# Mutations in a nanobody directed at a DUF7718 protein

The target was a DUF7718 domain-containing protein from unclassified Candidatus Micrarchaeota: MEKKKGKIVVSDGAIIHWEKEFAGRPPKMVGFSVSLVASGLKGGPCVWRADTSHGFAHEHQEWNGLRIPLRGKDYNKLYENCLEKISENHRRYMELFKEKRQEK

The starting binder was this nanobody (VHH): EVQLVESGGGVVQPGGSLRLSCAASGFTSIPPEMYWYRQAAGIERELIASIFDDGETQYVDSVKGRFTISRDNSENTMYLQMNSLRAEDTGLYYCAAAVPNPRDPPKIYWGQGTLVTVSS

Predicted structure:
């Protein structure tokens, strides 16, 4: 079983942390995680993530604590869809997280 | 007006079965994604099963093989068949539906919940 990881810089101090897990011959993605981190000057929080830790893909909306399933079983496609979702929504996700923190 | 109404909760002994129903109304089209969540006292609401408009289903590991989610699109009703119930399955069970939103995250609609108690 092989694991790979990395980072992708988004705009405005946001970073994507990703992991992929491969198994079999030929290698097939059997797991992934993608975290959107609001990296300011210090230890920015994860505001949204997706992972396959419970046997299917799901996203975590950190602003409301809700886990929502992601449709499909093709983890390569789901991973790419998660990157696309972040690209389209990262400012909104960061806004939702800030609004929830301020309500406290 | 959108409504989700759960029914079928009750008190059962360990090893018993219950079937929950979620009647959906007021949607302009069949919701593409529907879910069951549960909440035990003092714990955050937990996703346990999902069903999509193409018939695909997903389950968390703790209920796989014991629970079966299904939907009847003609009745706009979702079901959760719960078998081999355990004490840790006790909680308030919520129906949820997701409607796509082009500008924001999908809007999630919630029912009020139906109580399931598994006790000897």
């Amino acid at each position: 079983m092989e694991k790979k990881k990395g980072k992708i810089v988004v705009s405005d101090g946001a970073i994507i942390h990703w992991e992929k897990e491969f198994a079999g011959r030929p290698p097939k993605m059997v797991g992934f995680s993608v975290s959107l981190v609001a990296s300011g000057l210090k230890g920015g929080p994860c505001v949204w993530r997706a992972d396959t830790s419970h046997g299917f893909a799901h996203e975590h909306q950190e602003w409301n604590g809700l886990r929502i399933p992601l449709r499909g079983k093709d983890y390569n496609k789901l991973y790419e869809n998660c990157l696309e979702k972040i690209s389209e929504n990262h400012r909104r996700y960061m806004e939702l997280f800030k609004e929830k923190r301020q309500e406290k | 007006e959108v409504q989700l109404v759960e029914s079928g909760g009750g008190v059962v002994q360990p090893g018993g079965s219950l079937r929950l129903s979620c009647a959906a109304s007021g949607f302009t089209s069949i919701p593409p994604e529907m879910y069951w969540y549960r909440q035990a006292a003092g714990i955050e609401r937990e996703l346990i099963a999902s069903i999509f408009d193409d018939g695909e289903t997903q389950y968390v590991d703790s209920v796989k093989g014991r629970f079966t989610i299904s939907r009847d699109n003609s009745e706009n009703t979702m079901y959760l068949q719960m078998n081999s119930l355990r004490a840790e399955d006790t909680g308030l069970y919520y129906c949820a539906a997701a409607v796509p939103n082009p500008r924001d995250p999908p809007k999630i609609y919630w029912g009020q919940g139906t109580l399931v108690t598994v006790s000897s």

The site ran from the target's Phe56 loop, along a strand bearing Leu66 to Pro69, to a basic loop with Arg71 and Lys73. The binder's framework covered Phe56 and the strand, CDR2 met the basic loop, and CDR3 reached a helix around target Arg92.

All structures and binding outcomes here were computed, and none was measured. Numbering is sequential along each chain and follows no antibody scheme. Each design was built on and compared with the best so far, called the working design.

## Lysine in place of Pro106

Binder Pro106, in CDR3, had no stable contact with the target. With lysine there, predicted binding was far stronger, and this became the working design. Lys106 only grazed target Pro69, but binder Asp54 gained a salt bridge to target Arg71, and binder Val60 and Asp61 engaged target His54. Removing proline's backbone constraint may have let the nanobody settle differently.

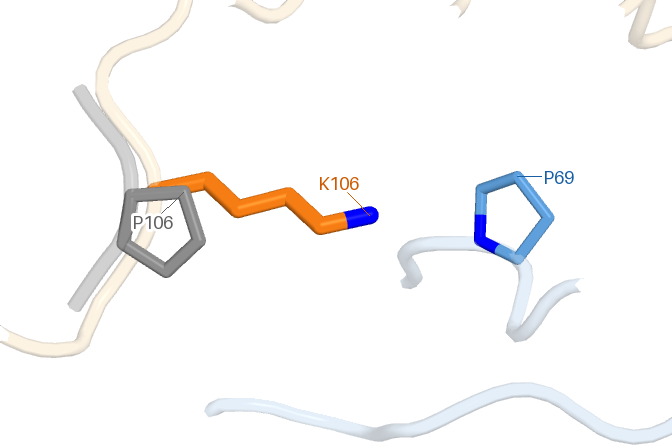
Lysine (orange) in place of Pro106 (gray), with target Pro69 (blue). In every panel, a dashed line is a polar contact in that particular model; the description keeps to bonds found in a majority of the models.

## Glycine in place of Asp104

Binder Asp104 formed a salt bridge with target Lys85, lay against Asn89 and hydrogen-bonded to Arg92 and Tyr93. The glycine design was a poorer predicted binder. Gly104 merely brushed Asn89, and contacts with target His54 were lost. In this version of CDR3, aspartate probably served as an anchor.

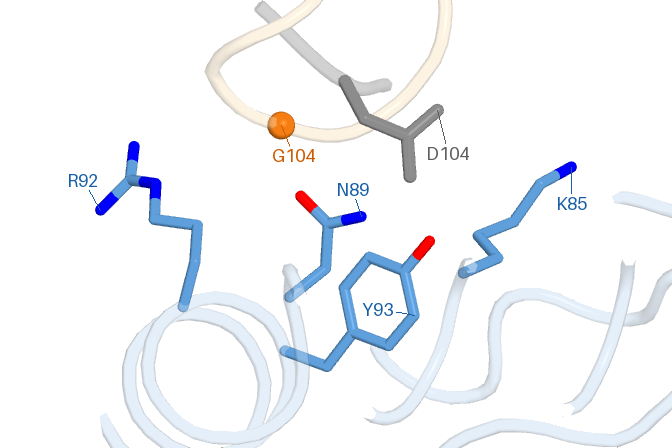
Glycine in place of Asp104, with target Lys85, Asn89, Arg92 and Tyr93.

## Arginine in place of Glu56

Binder Glu56, in CDR2, rested against target Lys73. Arginine made the design far less likely to bind, by the model. No reliable arrangement of the complex emerged, plausibly because the target's basic loop repelled the new positive charge.

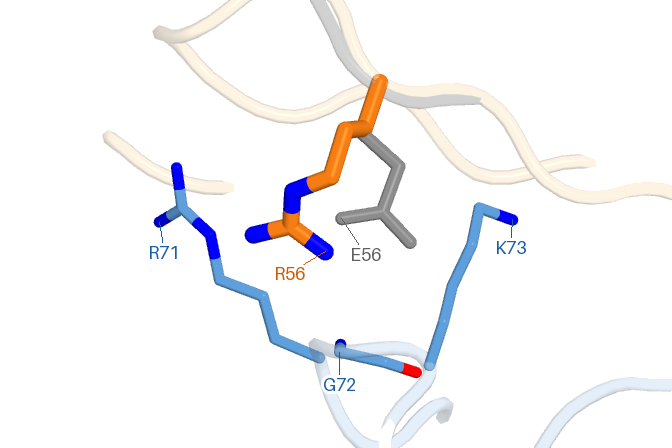
Arginine in place of Glu56, overlaid on the earlier pose, with target Arg71, Gly72 and Lys73.

## Tryptophan in place of Phe52

Binder Phe52, also in CDR2, lay against target Arg71. The tryptophan design was predicted to bind worse. The larger ring touched target Pro69 too, but Arg71 traded its salt bridge with binder Asp53 for one with Glu56, and hydrogen bonds to target His54 disappeared. The bulk may have displaced neighboring residues.

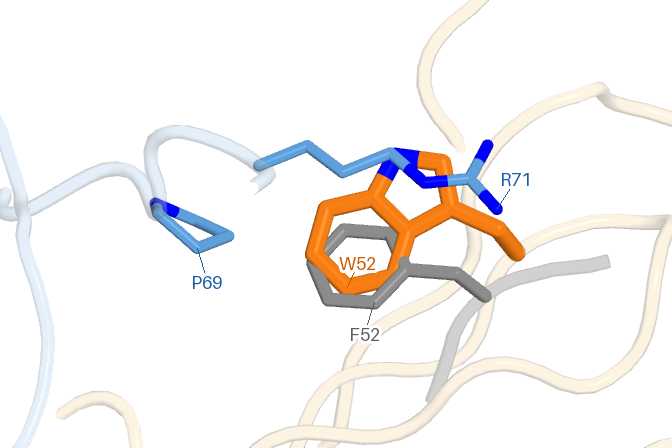
Tryptophan in place of Phe52, with target Pro69 and Arg71.

## Tryptophan in place of Phe52, lysine in place of Arg103, glutamate in place of Asp104

Binder Phe52 contacted target Arg71, Arg103 sat near the like charge of target Arg92, and Asp104 held the target helix. Mutating them together weakened predicted binding. Trp52 again reached target Pro69 and Arg71, while Lys103 and Glu104 only skimmed target Asn89. Conserving charge did not conserve the helix contacts, though the tryptophan could also have explained the decline.

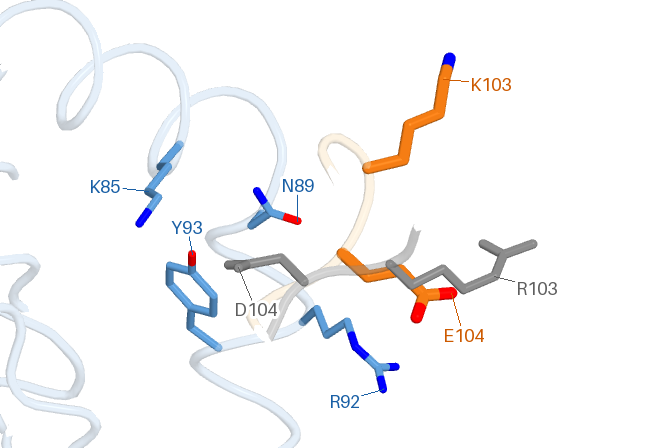
Glutamate in place of Asp104 and lysine in place of Arg103, with target Lys85, Asn89, Arg92 and Tyr93.

## Glutamine in place of Tyr59

Binder Tyr59, in CDR2, made marginal contact with target His54 and Phe56. Glutamine gave a poorer predicted binder. It still grazed Phe56, but binder Val60 and Asp61 lost contacts with His54, and Asp54 lost its bridge to target Arg71. The ring may have supported its neighbors.

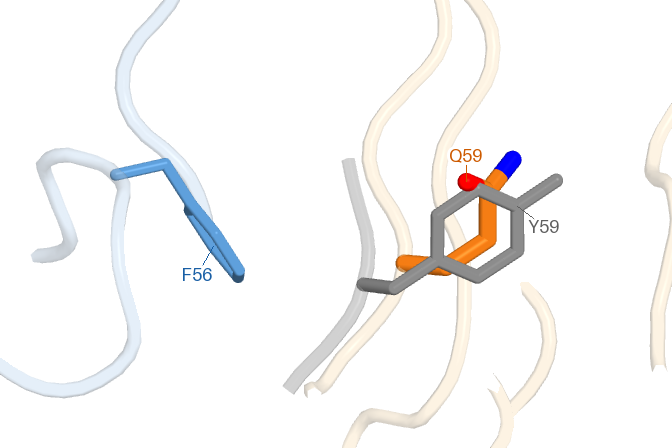
Glutamine in place of Tyr59, with target Phe56.

## Leucine in place of Gln58, glycine in place of Asp104, valine in place of Ile108

Binder Gln58 touched target Phe56 and hydrogen-bonded to the backbone of target Leu70. In CDR3, Asp104 held the helix and Ile108 met target Ile68. Predicted binding was much weaker after the combined mutations. Leu58 kept the packing without the hydrogen bond, and Gly104 and Val108 made only glancing contacts. These losses probably added up.

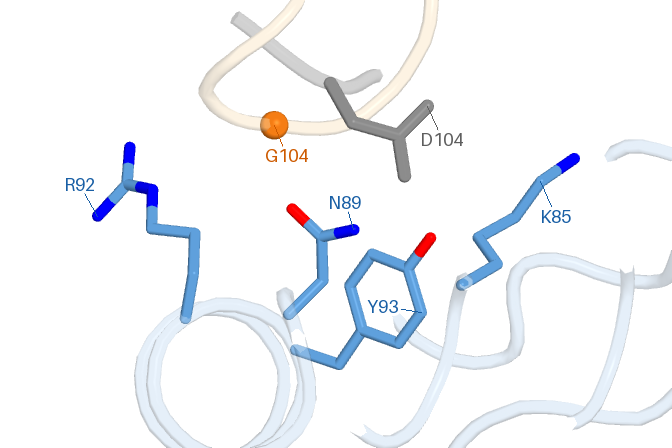
Glycine in place of Asp104, with target Lys85, Asn89, Arg92 and Tyr93.

## Glycine in place of Phe52

This mutation removed the binder ring that lay against target Arg71. The design was less likely to bind, by the model. Gly52 scarcely reached Arg71, and binder Gln58 lost its bond to target Leu70, suggesting that the ring helped seat CDR2.

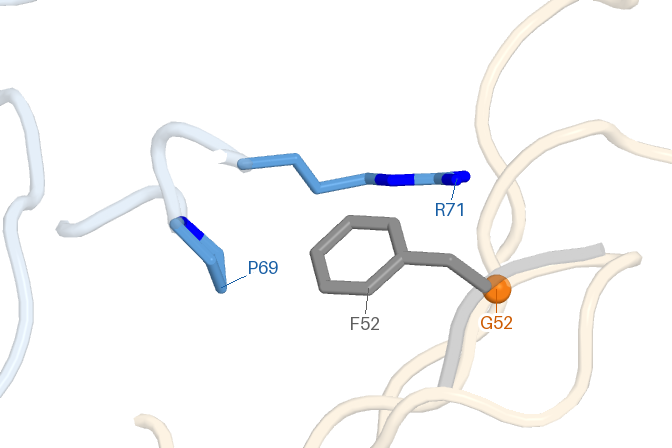
Glycine in place of Phe52, with target Pro69 and Arg71.

## Phenylalanine in place of Gln58

Binder Gln58 combined packing against target Phe56 with a hydrogen bond to target Leu70. With phenylalanine, the nanobody was predicted to bind worse. The ring retained the packing but could not supply the bond, so a polar group seemed useful here.

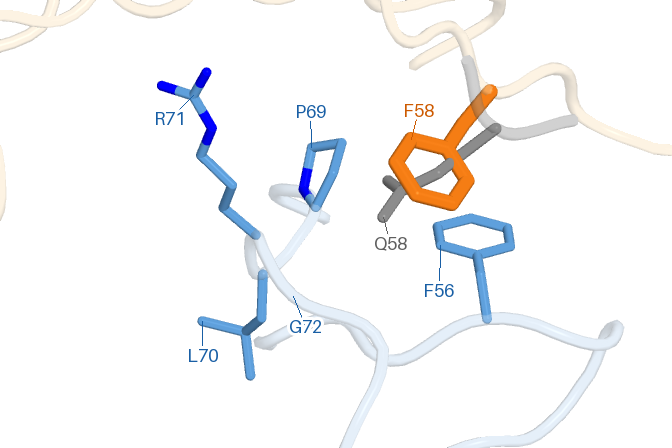
Phenylalanine in place of Gln58, with target Phe56 and Pro69 through Gly72.

## Alanine in place of Phe52

The binder's Phe52 side chain, beside target Arg71, was cut to a methyl group. Predicted binding was weaker. Ala52 still touched Arg71, but contacts with target Arg67, Leu70 and His54 were lost elsewhere. Since larger and smaller residues both fared worse, phenylalanine apparently fitted the space.

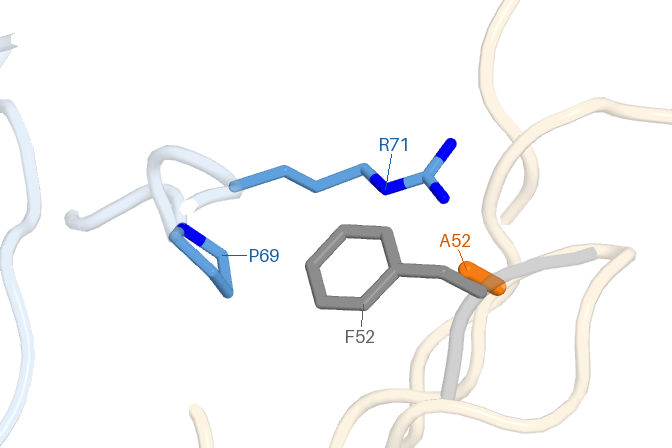
Alanine in place of Phe52, with target Pro69 and Arg71.

## Threonine in place of Pro32

Binder Pro32, in CDR1, lightly touched target Arg71. Threonine left predicted binding about the same and was not kept. Its contact was equally slight, as might be expected at the edge of an interface.

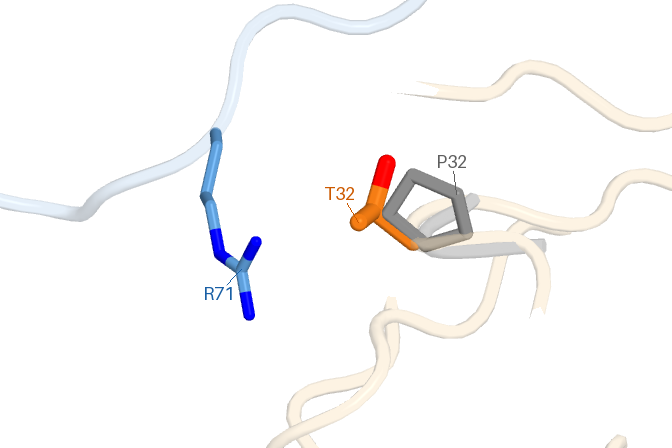
Threonine in place of Pro32, with target Arg71.

## Tyrosine in place of Asp104

Binder Asp104 engaged target Lys85, Asn89, Arg92 and Tyr93. The tyrosine design was a poorer predicted binder. Tyr104 only brushed Asn89, and contacts with target His54 fell away. A bulky, neutral ring presumably could not reproduce aspartate's polar network.

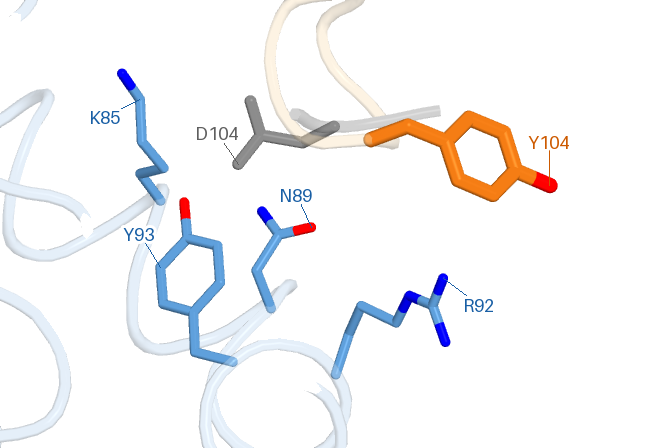
Tyrosine in place of Asp104, with target Lys85, Asn89, Arg92 and Tyr93.

## Lysine in place of Asp54

Binder Asp54, in CDR2, formed a salt bridge with target Arg71. The lysine design was predicted to bind far worse. It could not be placed on the target with confidence, and the likely cause was that attraction had become repulsion.

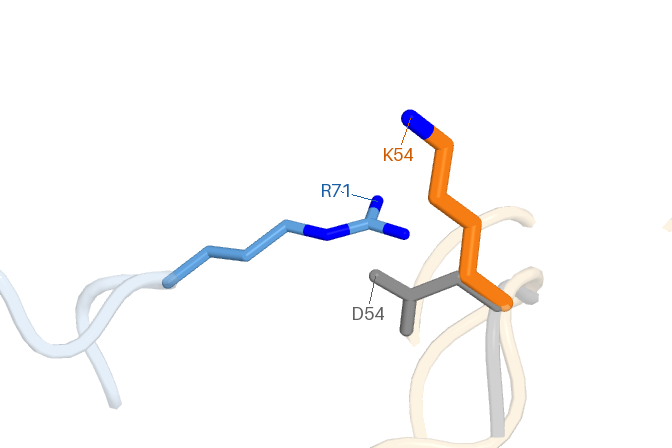
Lysine in place of Asp54, overlaid on the earlier pose, with target Arg71.

## Asparagine in place of Tyr59

Binder Tyr59 lay just within reach of target His54 and Phe56. Asparagine weakened predicted binding. Those faint contacts persisted, but binder Lys64 lost its hydrogen bond to His54, and Asp61 bonded to it differently. As with glutamine, the effect seemed indirect.

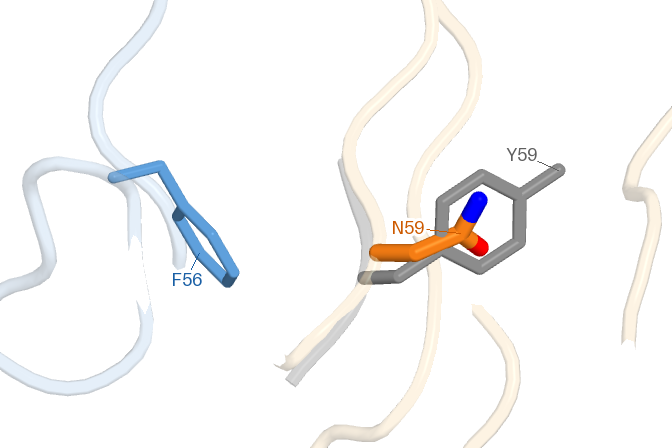
Asparagine in place of Tyr59, with target Phe56.

## Asparagine in place of Pro105

Binder Pro105, in CDR3, grazed target Gln61 and Arg92. The asparagine design was a better predicted binder and became the working design. Asn105 had no lasting contact, binder Lys106 gained a hydrogen bond to the backbone of target Pro69, and Asp104 lost much of its hold on the helix. These contacts did not readily explain the gain, although a freer backbone may have helped.

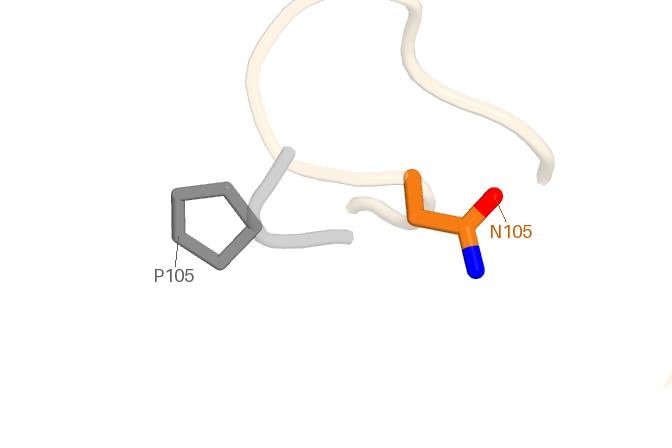
Asparagine in place of Pro105, with the earlier binder overlaid on the new pose.

## Leucine in place of Lys107

Binder Lys107, in CDR3, had no persistent target contact. Predicted binding was essentially unchanged with leucine, so lysine stayed. Leu107 found no partner either, which probably explained the tolerance.

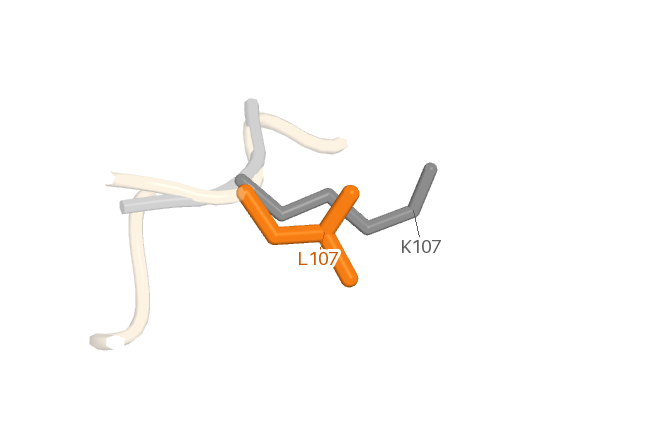
Leucine in place of Lys107, with no target residue close enough to draw.

## Asparagine in place of Gln58, arginine in place of Asn101, glycine in place of Asp104

Binder Gln58 contacted target Phe56 and Leu70, Asn101 had no steady partner, and Asp104 now formed a salt bridge with target Arg92. The combination was more likely to bind, by the model, and was kept.

Asn58 stayed against Phe56 and exchanged the Leu70 hydrogen bond for one with target Lys73. Arg101 made no stable contact, while the Gly104 backbone bonded to target Lys85. Binder Pro32 and Glu33 also engaged target Arg71. Aspartate may have become dispensable once Pro105 was gone, but no single mutation could be credited.

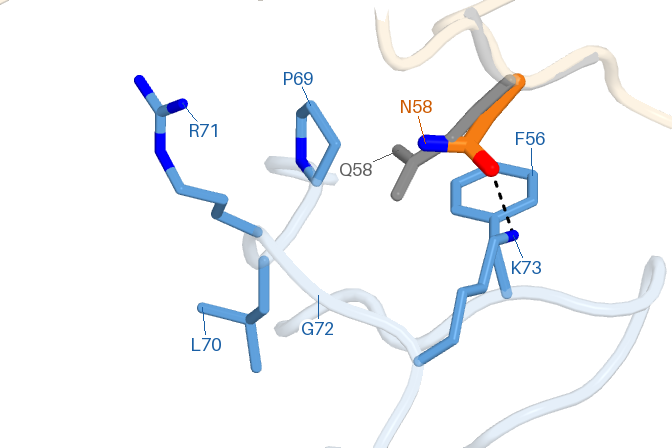
Asparagine in place of Gln58, with target Phe56 and Pro69 through Lys73.

## The resulting design

The best design carried Asn58, Arg101, Gly104, Asn105 and Lys106. It was a far better predicted binder than the start, with a confidently modelled interface.

Its sequence was: EVQLVESGGGVVQPGGSLRLSCAASGFTSIPPEMYWYRQAAGIERELIASIFDDGETNYVDSVKGRFTISRDNSENTMYLQMNSLRAEDTGLYYCAAAVPRPRGNKKIYWGQGTLVTVSS

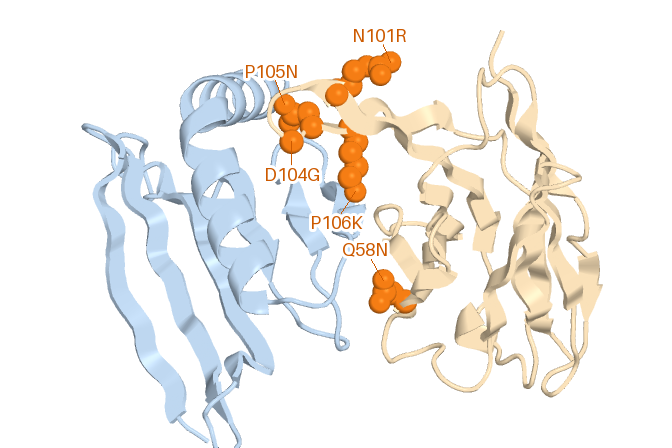
The final complex, with the target pale blue, the binder pale orange and the mutated side chains as orange spheres.

## What the predictions favored

The predictions favored acidic binder residues around the target's basic loop, with Glu33, Asp53 and Asp54 at Arg71 and Glu56 beside Lys73. Binder position 52 did best with phenylalanine, 58 with a hydrogen-bonding amide and 59 with tyrosine. Aromatic and aliphatic binder residues Tyr35, Tyr37, Leu47, Ile108 and Trp110 covered the target strand, while Val60, Asp61 and Lys64 held target His54.

In CDR3, the predictions favored Asn105 and Lys106 over prolines. In the final complex, Asn105 hydrogen-bonded to target Asn89 and Tyr93, and Lys106 met target Ile68 and Pro69. Position 104 depended on context, with aspartate preferred while Pro105 remained and glycine accommodated in the final combination.

By the model, the mutations to avoid were positive charges at binder positions 54 and 56 above all, followed by resizing Phe52, making position 58 nonpolar and removing the ring of Tyr59.